Substitutions in a nanobody directed at a bacterial DUF3768 protein

The target was a DUF3768 domain-containing protein from bacteria, with the sequence: MESQSDDACLQSTQDRKLRIRELNDALRKGRGQGQLFVTPGVIDLANGALPDIVVMVSEFDEFTEENDPHGEHDFGAFTYRGEKLFWKIDYYDRSLQAGSDDPADDAVTMRVLTIMLAREY

The starting binder was a nanobody (VHH), numbered sequentially along its chain: AVQLQASGGGFVQPGGSLRLSCAASGFTTPPDSIGWFRQAPGKEREFVSYIGSSDGKTYYEDSVKGRFTISRDNSKNTVYLQMNSLRAEDTATYYCAALALDGTDGRLNIYWGQGTQVTVSS

All structures and effects described here came from computation, and none was measured in an experiment.

The first mutant carried L108→W in CDR3, where the leucine lay against target L36 and V38 and shared a backbone hydrogen bond with L36. The predicted effect was strongly negative relative to the starting design, which remained the reference. The mutant could not be placed reliably on the target, possibly because the indole ring was too large for the space that leucine filled.

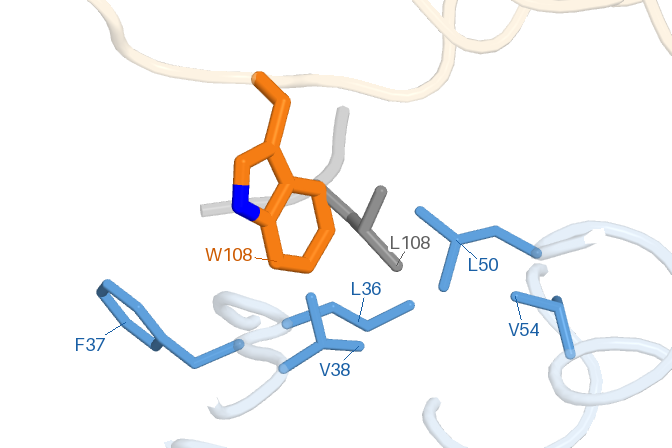
L108→W laid onto the reference pose near target L36, F37, V38, L50 and V54, with the old side chain gray, the new one orange and target residues blue. Dashes in these pictures mark polar contacts in a single prediction; a bond that most other predictions lack is treated as absent in the text.

In CDR1, D32→A replaced an aspartate that only grazed target L50. Computed binding went down sharply. No dependable binding pose emerged, and so faint an original contact does not explain the size of the loss.

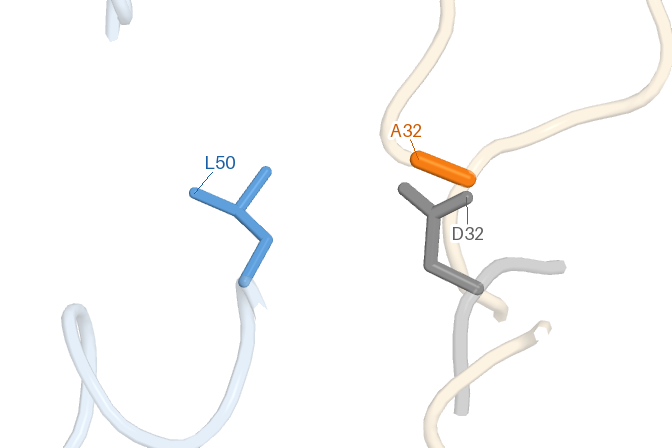
D32→A beside target L50.

The double mutant S33→L + D105→Y altered a CDR1 serine resting on target P51 and a CDR3 aspartate in marginal contact with target F37. It was inferior to the reference by the score. Its position on the target was uncertain. Both new side chains were larger and either might have crowded the interface, but their effects could not be separated.

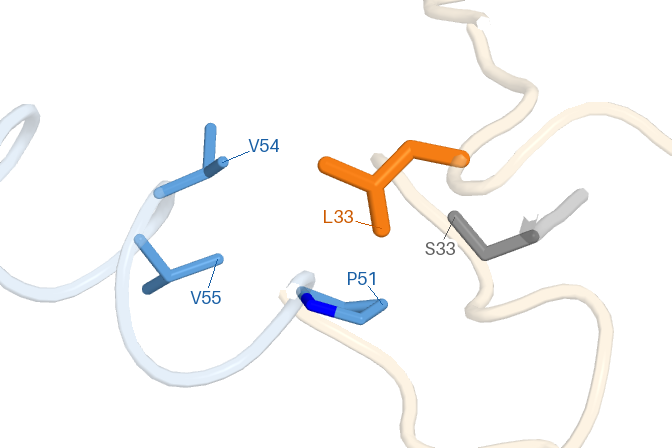
S33→L with target P51, V54 and V55.

R107→P changed a CDR3 arginine that lay across Q35 and F37 on a strand of the target. The predicted effect was large and negative. The model gave no trustworthy arrangement of the complex. The flanking binder residues, G106 and L108, both formed backbone hydrogen bonds to this strand in the reference, so proline may have distorted the pairing as well as removing the arginine's packing.

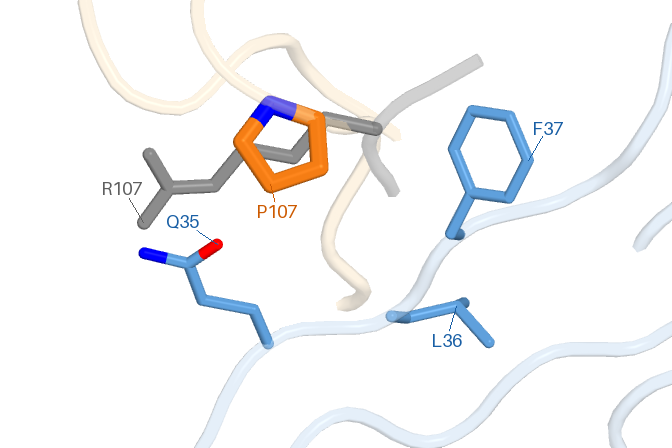
R107→P next to target Q35, L36 and F37.

D32→E added one methylene group to the CDR1 aspartate at the edge of target L50. Computed binding went up greatly, and this mutant became the reference. The glutamate packed against both L50 and P51 of the target, while binder I110 gained a contact with target G30. The longer side chain probably brought its aliphatic portion onto this nonpolar helical surface while leaving the carboxylate exposed to water.

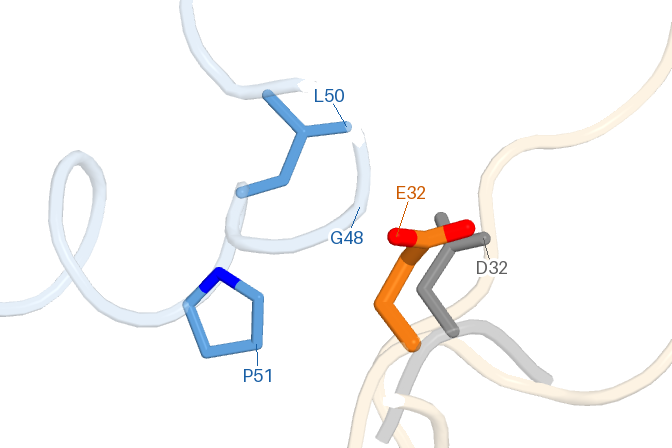
D32→E with target G48, L50 and P51.

With E32 in place, S53→T was made at a CDR2 position that had no consistent contact with the target. The predicted effect was neutral, and the serine was kept. Threonine found no steady partner either, which suggested that its extra methyl group lay outside the interface.

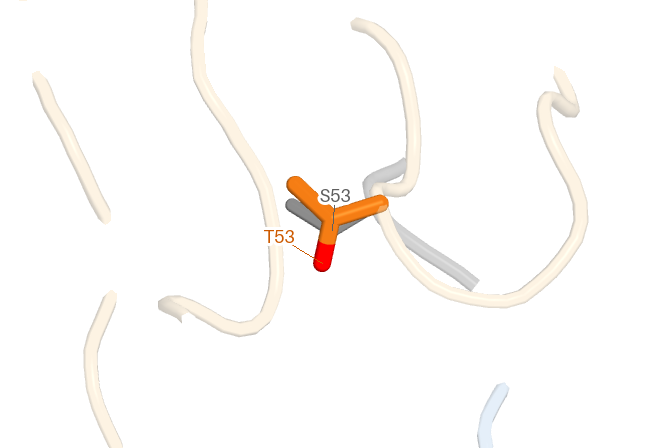
S53→T, with no target residue near enough to be drawn.

R107→N put a short amide in place of the arginine spanning target Q35 and F37. By the score, this mutant was far inferior to the reference. Asparagine still touched target F37 but no longer Q35, and the contact between binder I110 and target G30 disappeared. The side chain was probably too short to cover both strand residues.

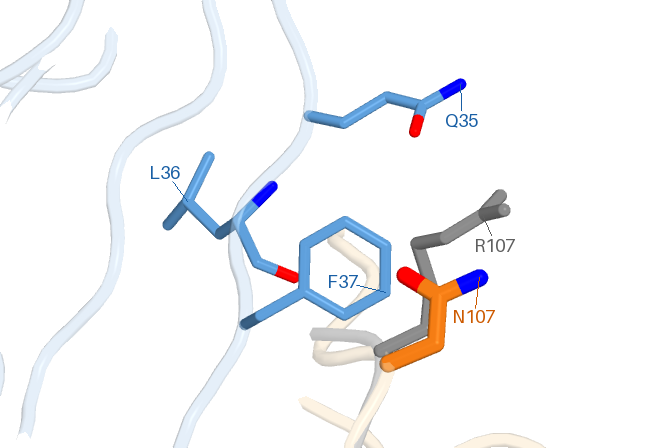
R107→N alongside target Q35, L36 and F37.

R107→Y presented an aromatic ring to the same target pair, Q35 and F37. Computed binding went down steeply. Tyrosine, like asparagine, retained only the contact with F37. Bulk alone thus seemed insufficient, and the arginine's flexible reach, perhaps together with its charge, appeared to matter.

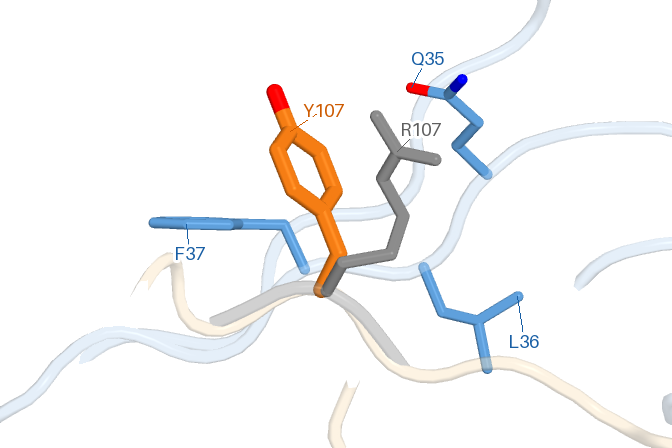
R107→Y alongside target Q35, L36 and F37.

G106→M gave a side chain to the CDR3 glycine whose backbone was hydrogen-bonded to that of target V38. The predicted effect was negative. The hydrogen bond survived and methionine added packing against target I43, so the contacts did not account for the decline. One possibility is that the loop favored a backbone conformation more easily adopted by glycine.

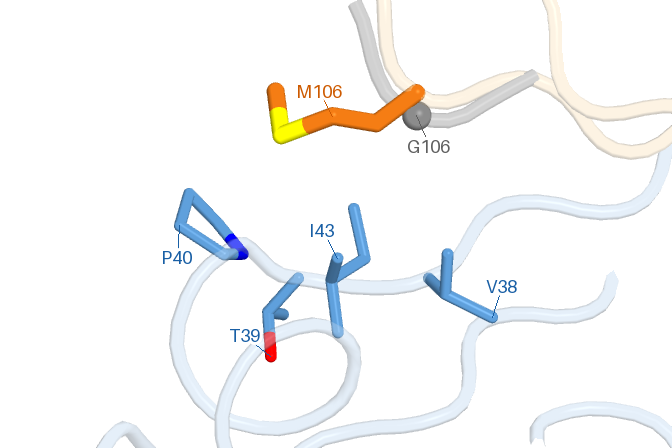
G106→M near target V38, T39, P40 and I43.

L108→G removed the side chain that sat against target L36 and V38, at a position also paired with the backbone of L36. The mutant proved greatly inferior by the score. It had no well-defined placement on the target. Glycine can still form backbone hydrogen bonds, so the likelier causes were the loss of hydrophobic packing and a more mobile loop.

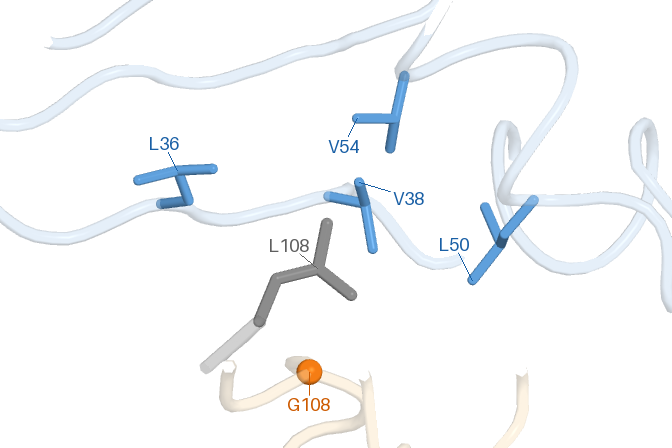
L108→G laid onto the reference pose, with target L36, V38, L50 and V54.

S33→T + L108→T introduced threonine both at the serine touching target P51 and at the leucine touching target L36 and V38. Computed binding went down by a wide margin. The complex could not be modelled with confidence. A short, polar residue at binder position 108 would plausibly pack poorly, in keeping with the other substitutions there, although a contribution from T33 could not be excluded.

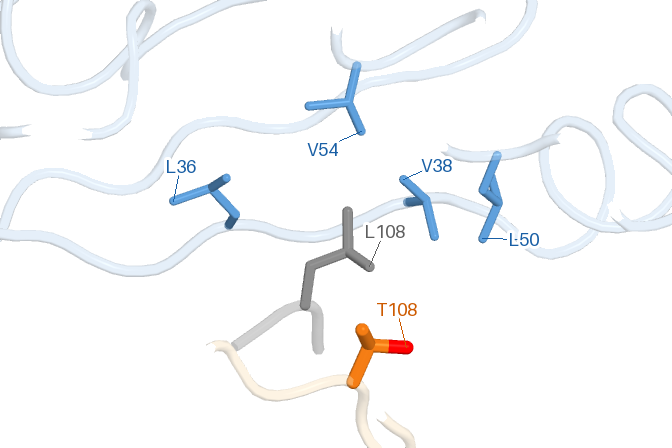
L108→T laid onto the reference pose, with target L36, V38, L50 and V54.

In CDR2, S54→A removed a hydroxyl group from a residue hydrogen-bonded to the backbone of target G48. Mutant and reference were about equal by the score, and the substitution was not carried forward. Alanine rested against G48 instead. The hydrogen bond may have been worth little, as is common where water can serve as an alternative partner.

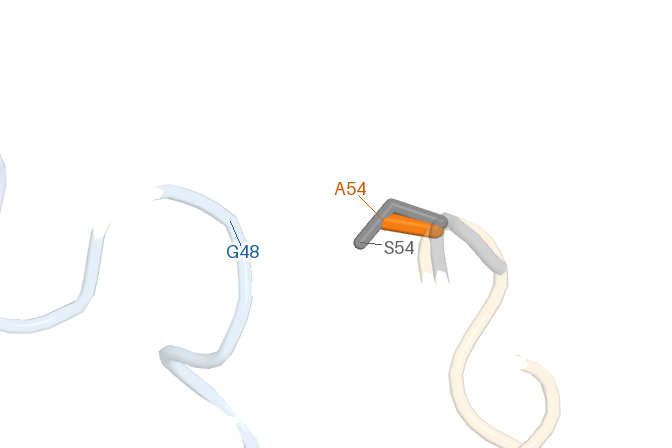
S54→A beside target G48.

Y59→K + G106→M combined changes in CDR2 and CDR3. The tyrosine had packed against target P51, D52 and V55 and hydrogen-bonded to both the side chain and backbone of D52, while the glycine paired with the backbone of target V38. Computed binding was essentially unchanged, and the reference was retained. K59 formed a salt bridge with target D52, and M106 kept its backbone bond and again reached target I43. Binder F47 came against target V55, and binder Y50 gained packing and a hydrogen bond with D52. In exchange, binder E32 lost target P51, binder E44 lost its packing against target R31, and binder K57 lost its salt bridge with D52. Since G106→M alone had been unfavorable, the rearrangement around K59 may have offset its cost, but Y59→K was not examined singly.

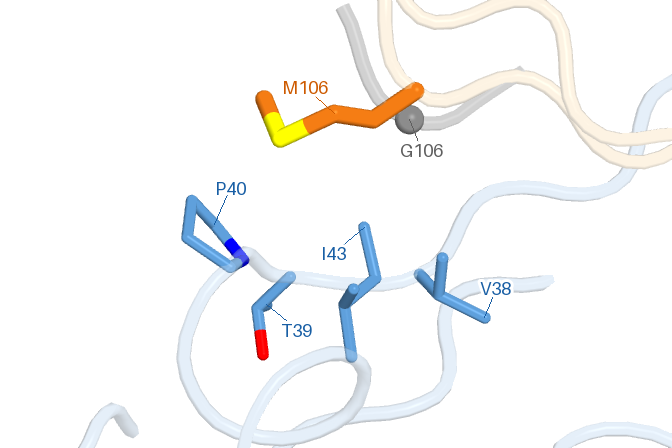
G106→M with target V38, T39, P40 and I43.

E32→T placed a short, branched residue where glutamate lay on target L50 and P51. This had a strongly negative predicted effect. No reliable pose was obtained. Taken with the alanine and aspartate variants, the result suggested that the position benefited from glutamate's length and possibly also from a negative charge.

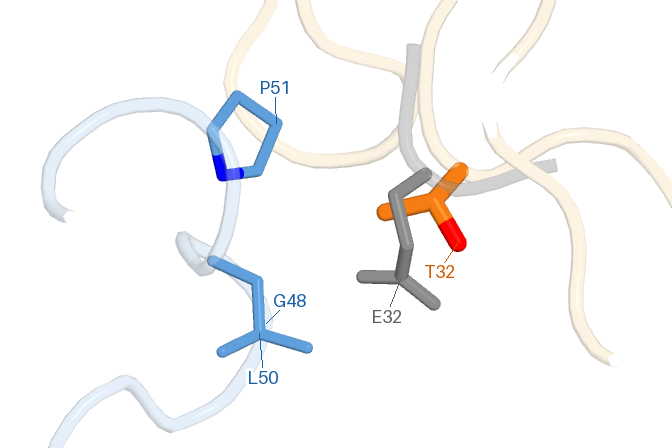
E32→T laid onto the reference pose, with target G48, L50 and P51.

D105→T + I110→T changed two CDR3 residues, the aspartate that brushed target F37 and the isoleucine that contacted target G30. The mutant was superior by the score and became the reference, with both substitutions joining E32. T105 still met target F37 only lightly, and T110 had no persistent partner. Elsewhere, binder Y50 gained a hydrogen bond to target D52, while binder Y59 gave up a hydrogen bond and packing with D52 and bonded to target E59. The contacts at the substituted positions did not explain the gain, and neither threonine could be credited individually.

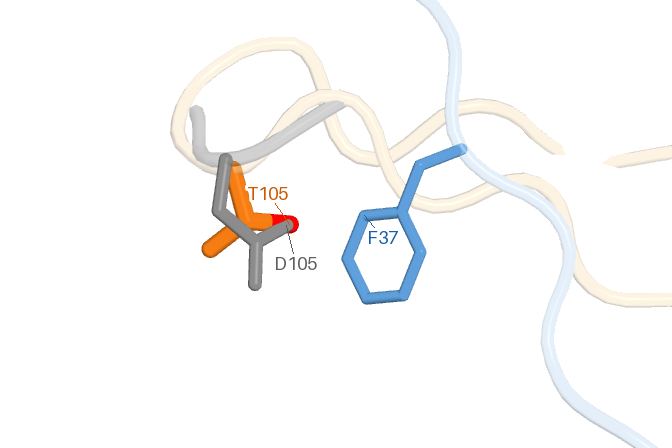
D105→T beside target F37.

S33→A took the hydroxyl group off the CDR1 serine that rested on target P51. The predicted effect was positive, and A33 was incorporated into the reference. Alanine preserved the contact with P51. Binder Y59 gained packing against that proline and hydrogen bonds to the side chain and backbone of target D52, whereas binder Y50 lost its packing against target P51 and V55 and its hydrogen bond to D52. A small nonpolar group probably suited the proline ring better than a hydroxyl did. The poorer results with leucine and threonine at this position were compatible with a size limit, although each had been accompanied by another substitution.

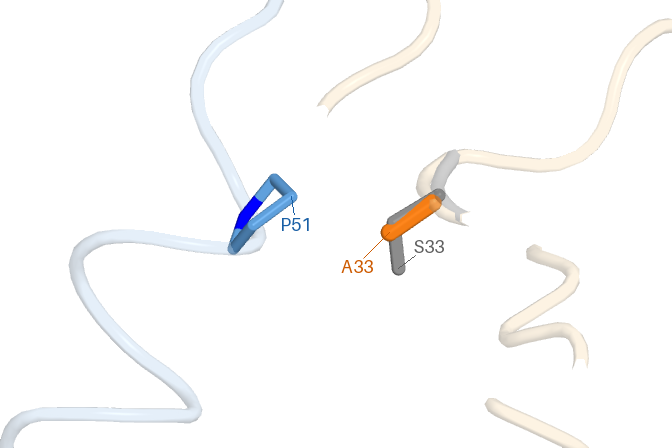
S33→A beside target P51.

A100→D introduced a negative charge at a CDR3 alanine that made no regular contact with the target. Computed binding stayed about level, and the alanine was retained. The aspartate did not engage the target either. It presumably faced solvent, even though its binder neighbors L99 and L101 belonged to the interface.

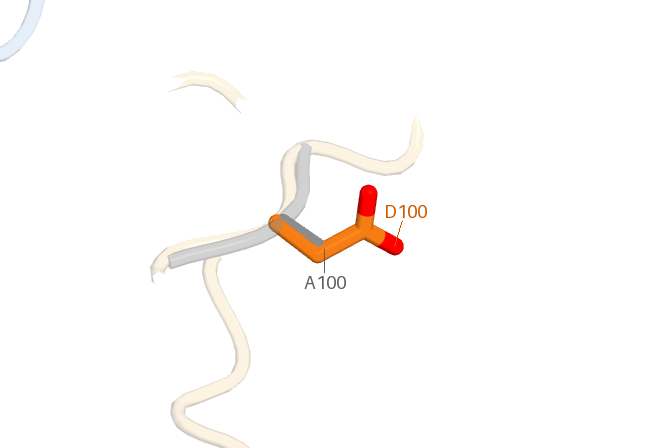
A100→D, with no target residue near enough to be drawn.

S54→R + K57→S replaced a CDR2 serine lying against target G48 and a lysine that formed a salt bridge with target D52. The mutant was comparable to the reference by the score and was not adopted. Arginine maintained the contact with G48, while S57 had no stable interaction with the target. The salt bridge may have contributed little, or the arginine may have compensated for its loss.

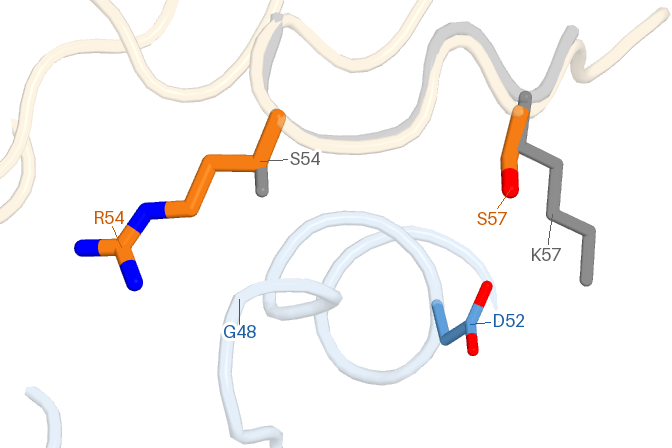
S54→R + K57→S with target G48 and D52.

The best design overall carried D32→E + S33→A + D105→T + I110→T. It was far superior to the starting design by the score, and its interface was predicted with confidence. Its sequence was: AVQLQASGGGFVQPGGSLRLSCAASGFTTPPEAIGWFRQAPGKEREFVSYIGSSDGKTYYEDSVKGRFTISRDNSKNTVYLQMNSLRAEDTATYYCAALALDGTTGRLNTYWGQGTQVTVSS

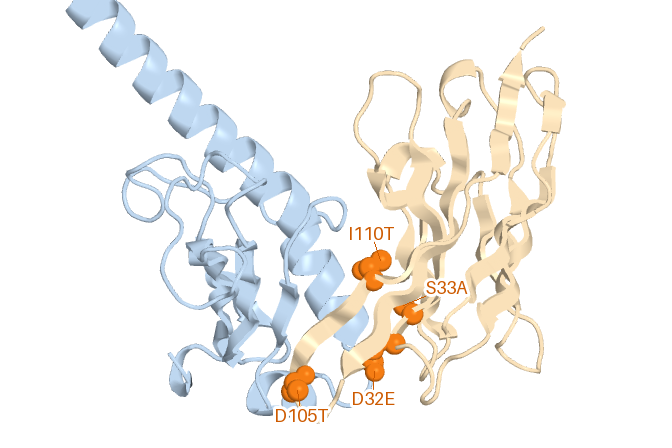
The whole final complex, with the target pale blue, the binder pale orange and the side chains that differ from the start shown as orange spheres.

Taken together, the predictions favored a binder that paired CDR3 with the target strand from Q35 to V38. Binder G106 and L108 supplied the backbone hydrogen bonds, and the preferred residues were glycine at 106, a long, flexible arginine at 107 to cover target Q35 and F37, and a medium-sized hydrophobic leucine at 108 to meet target L36 and V38. Binder L99 and L101 extended the nonpolar contact to target V54, I43 and L50. In the framework, binder F37 touched target G30 and binder E44 formed a salt bridge with target R31. None of these supporting residues was varied, so their importance remained untested.

On the helical surface around target L50 and P51, the predictions favored glutamate at binder position 32 and a small nonpolar alanine at 33. Target D52 accepted several arrangements of polar partners, with binder Y59 and K57 serving in the best design, and binder positions 53, 54, 57 and 100 tolerated the substitutions tried. Threonines at binder positions 105 and 110 were favored as a pair. The changes to avoid, according to the predictions, were a short side chain at 32, methionine alone at 106, proline, asparagine or tyrosine at 107, and a much larger or smaller residue in place of L108.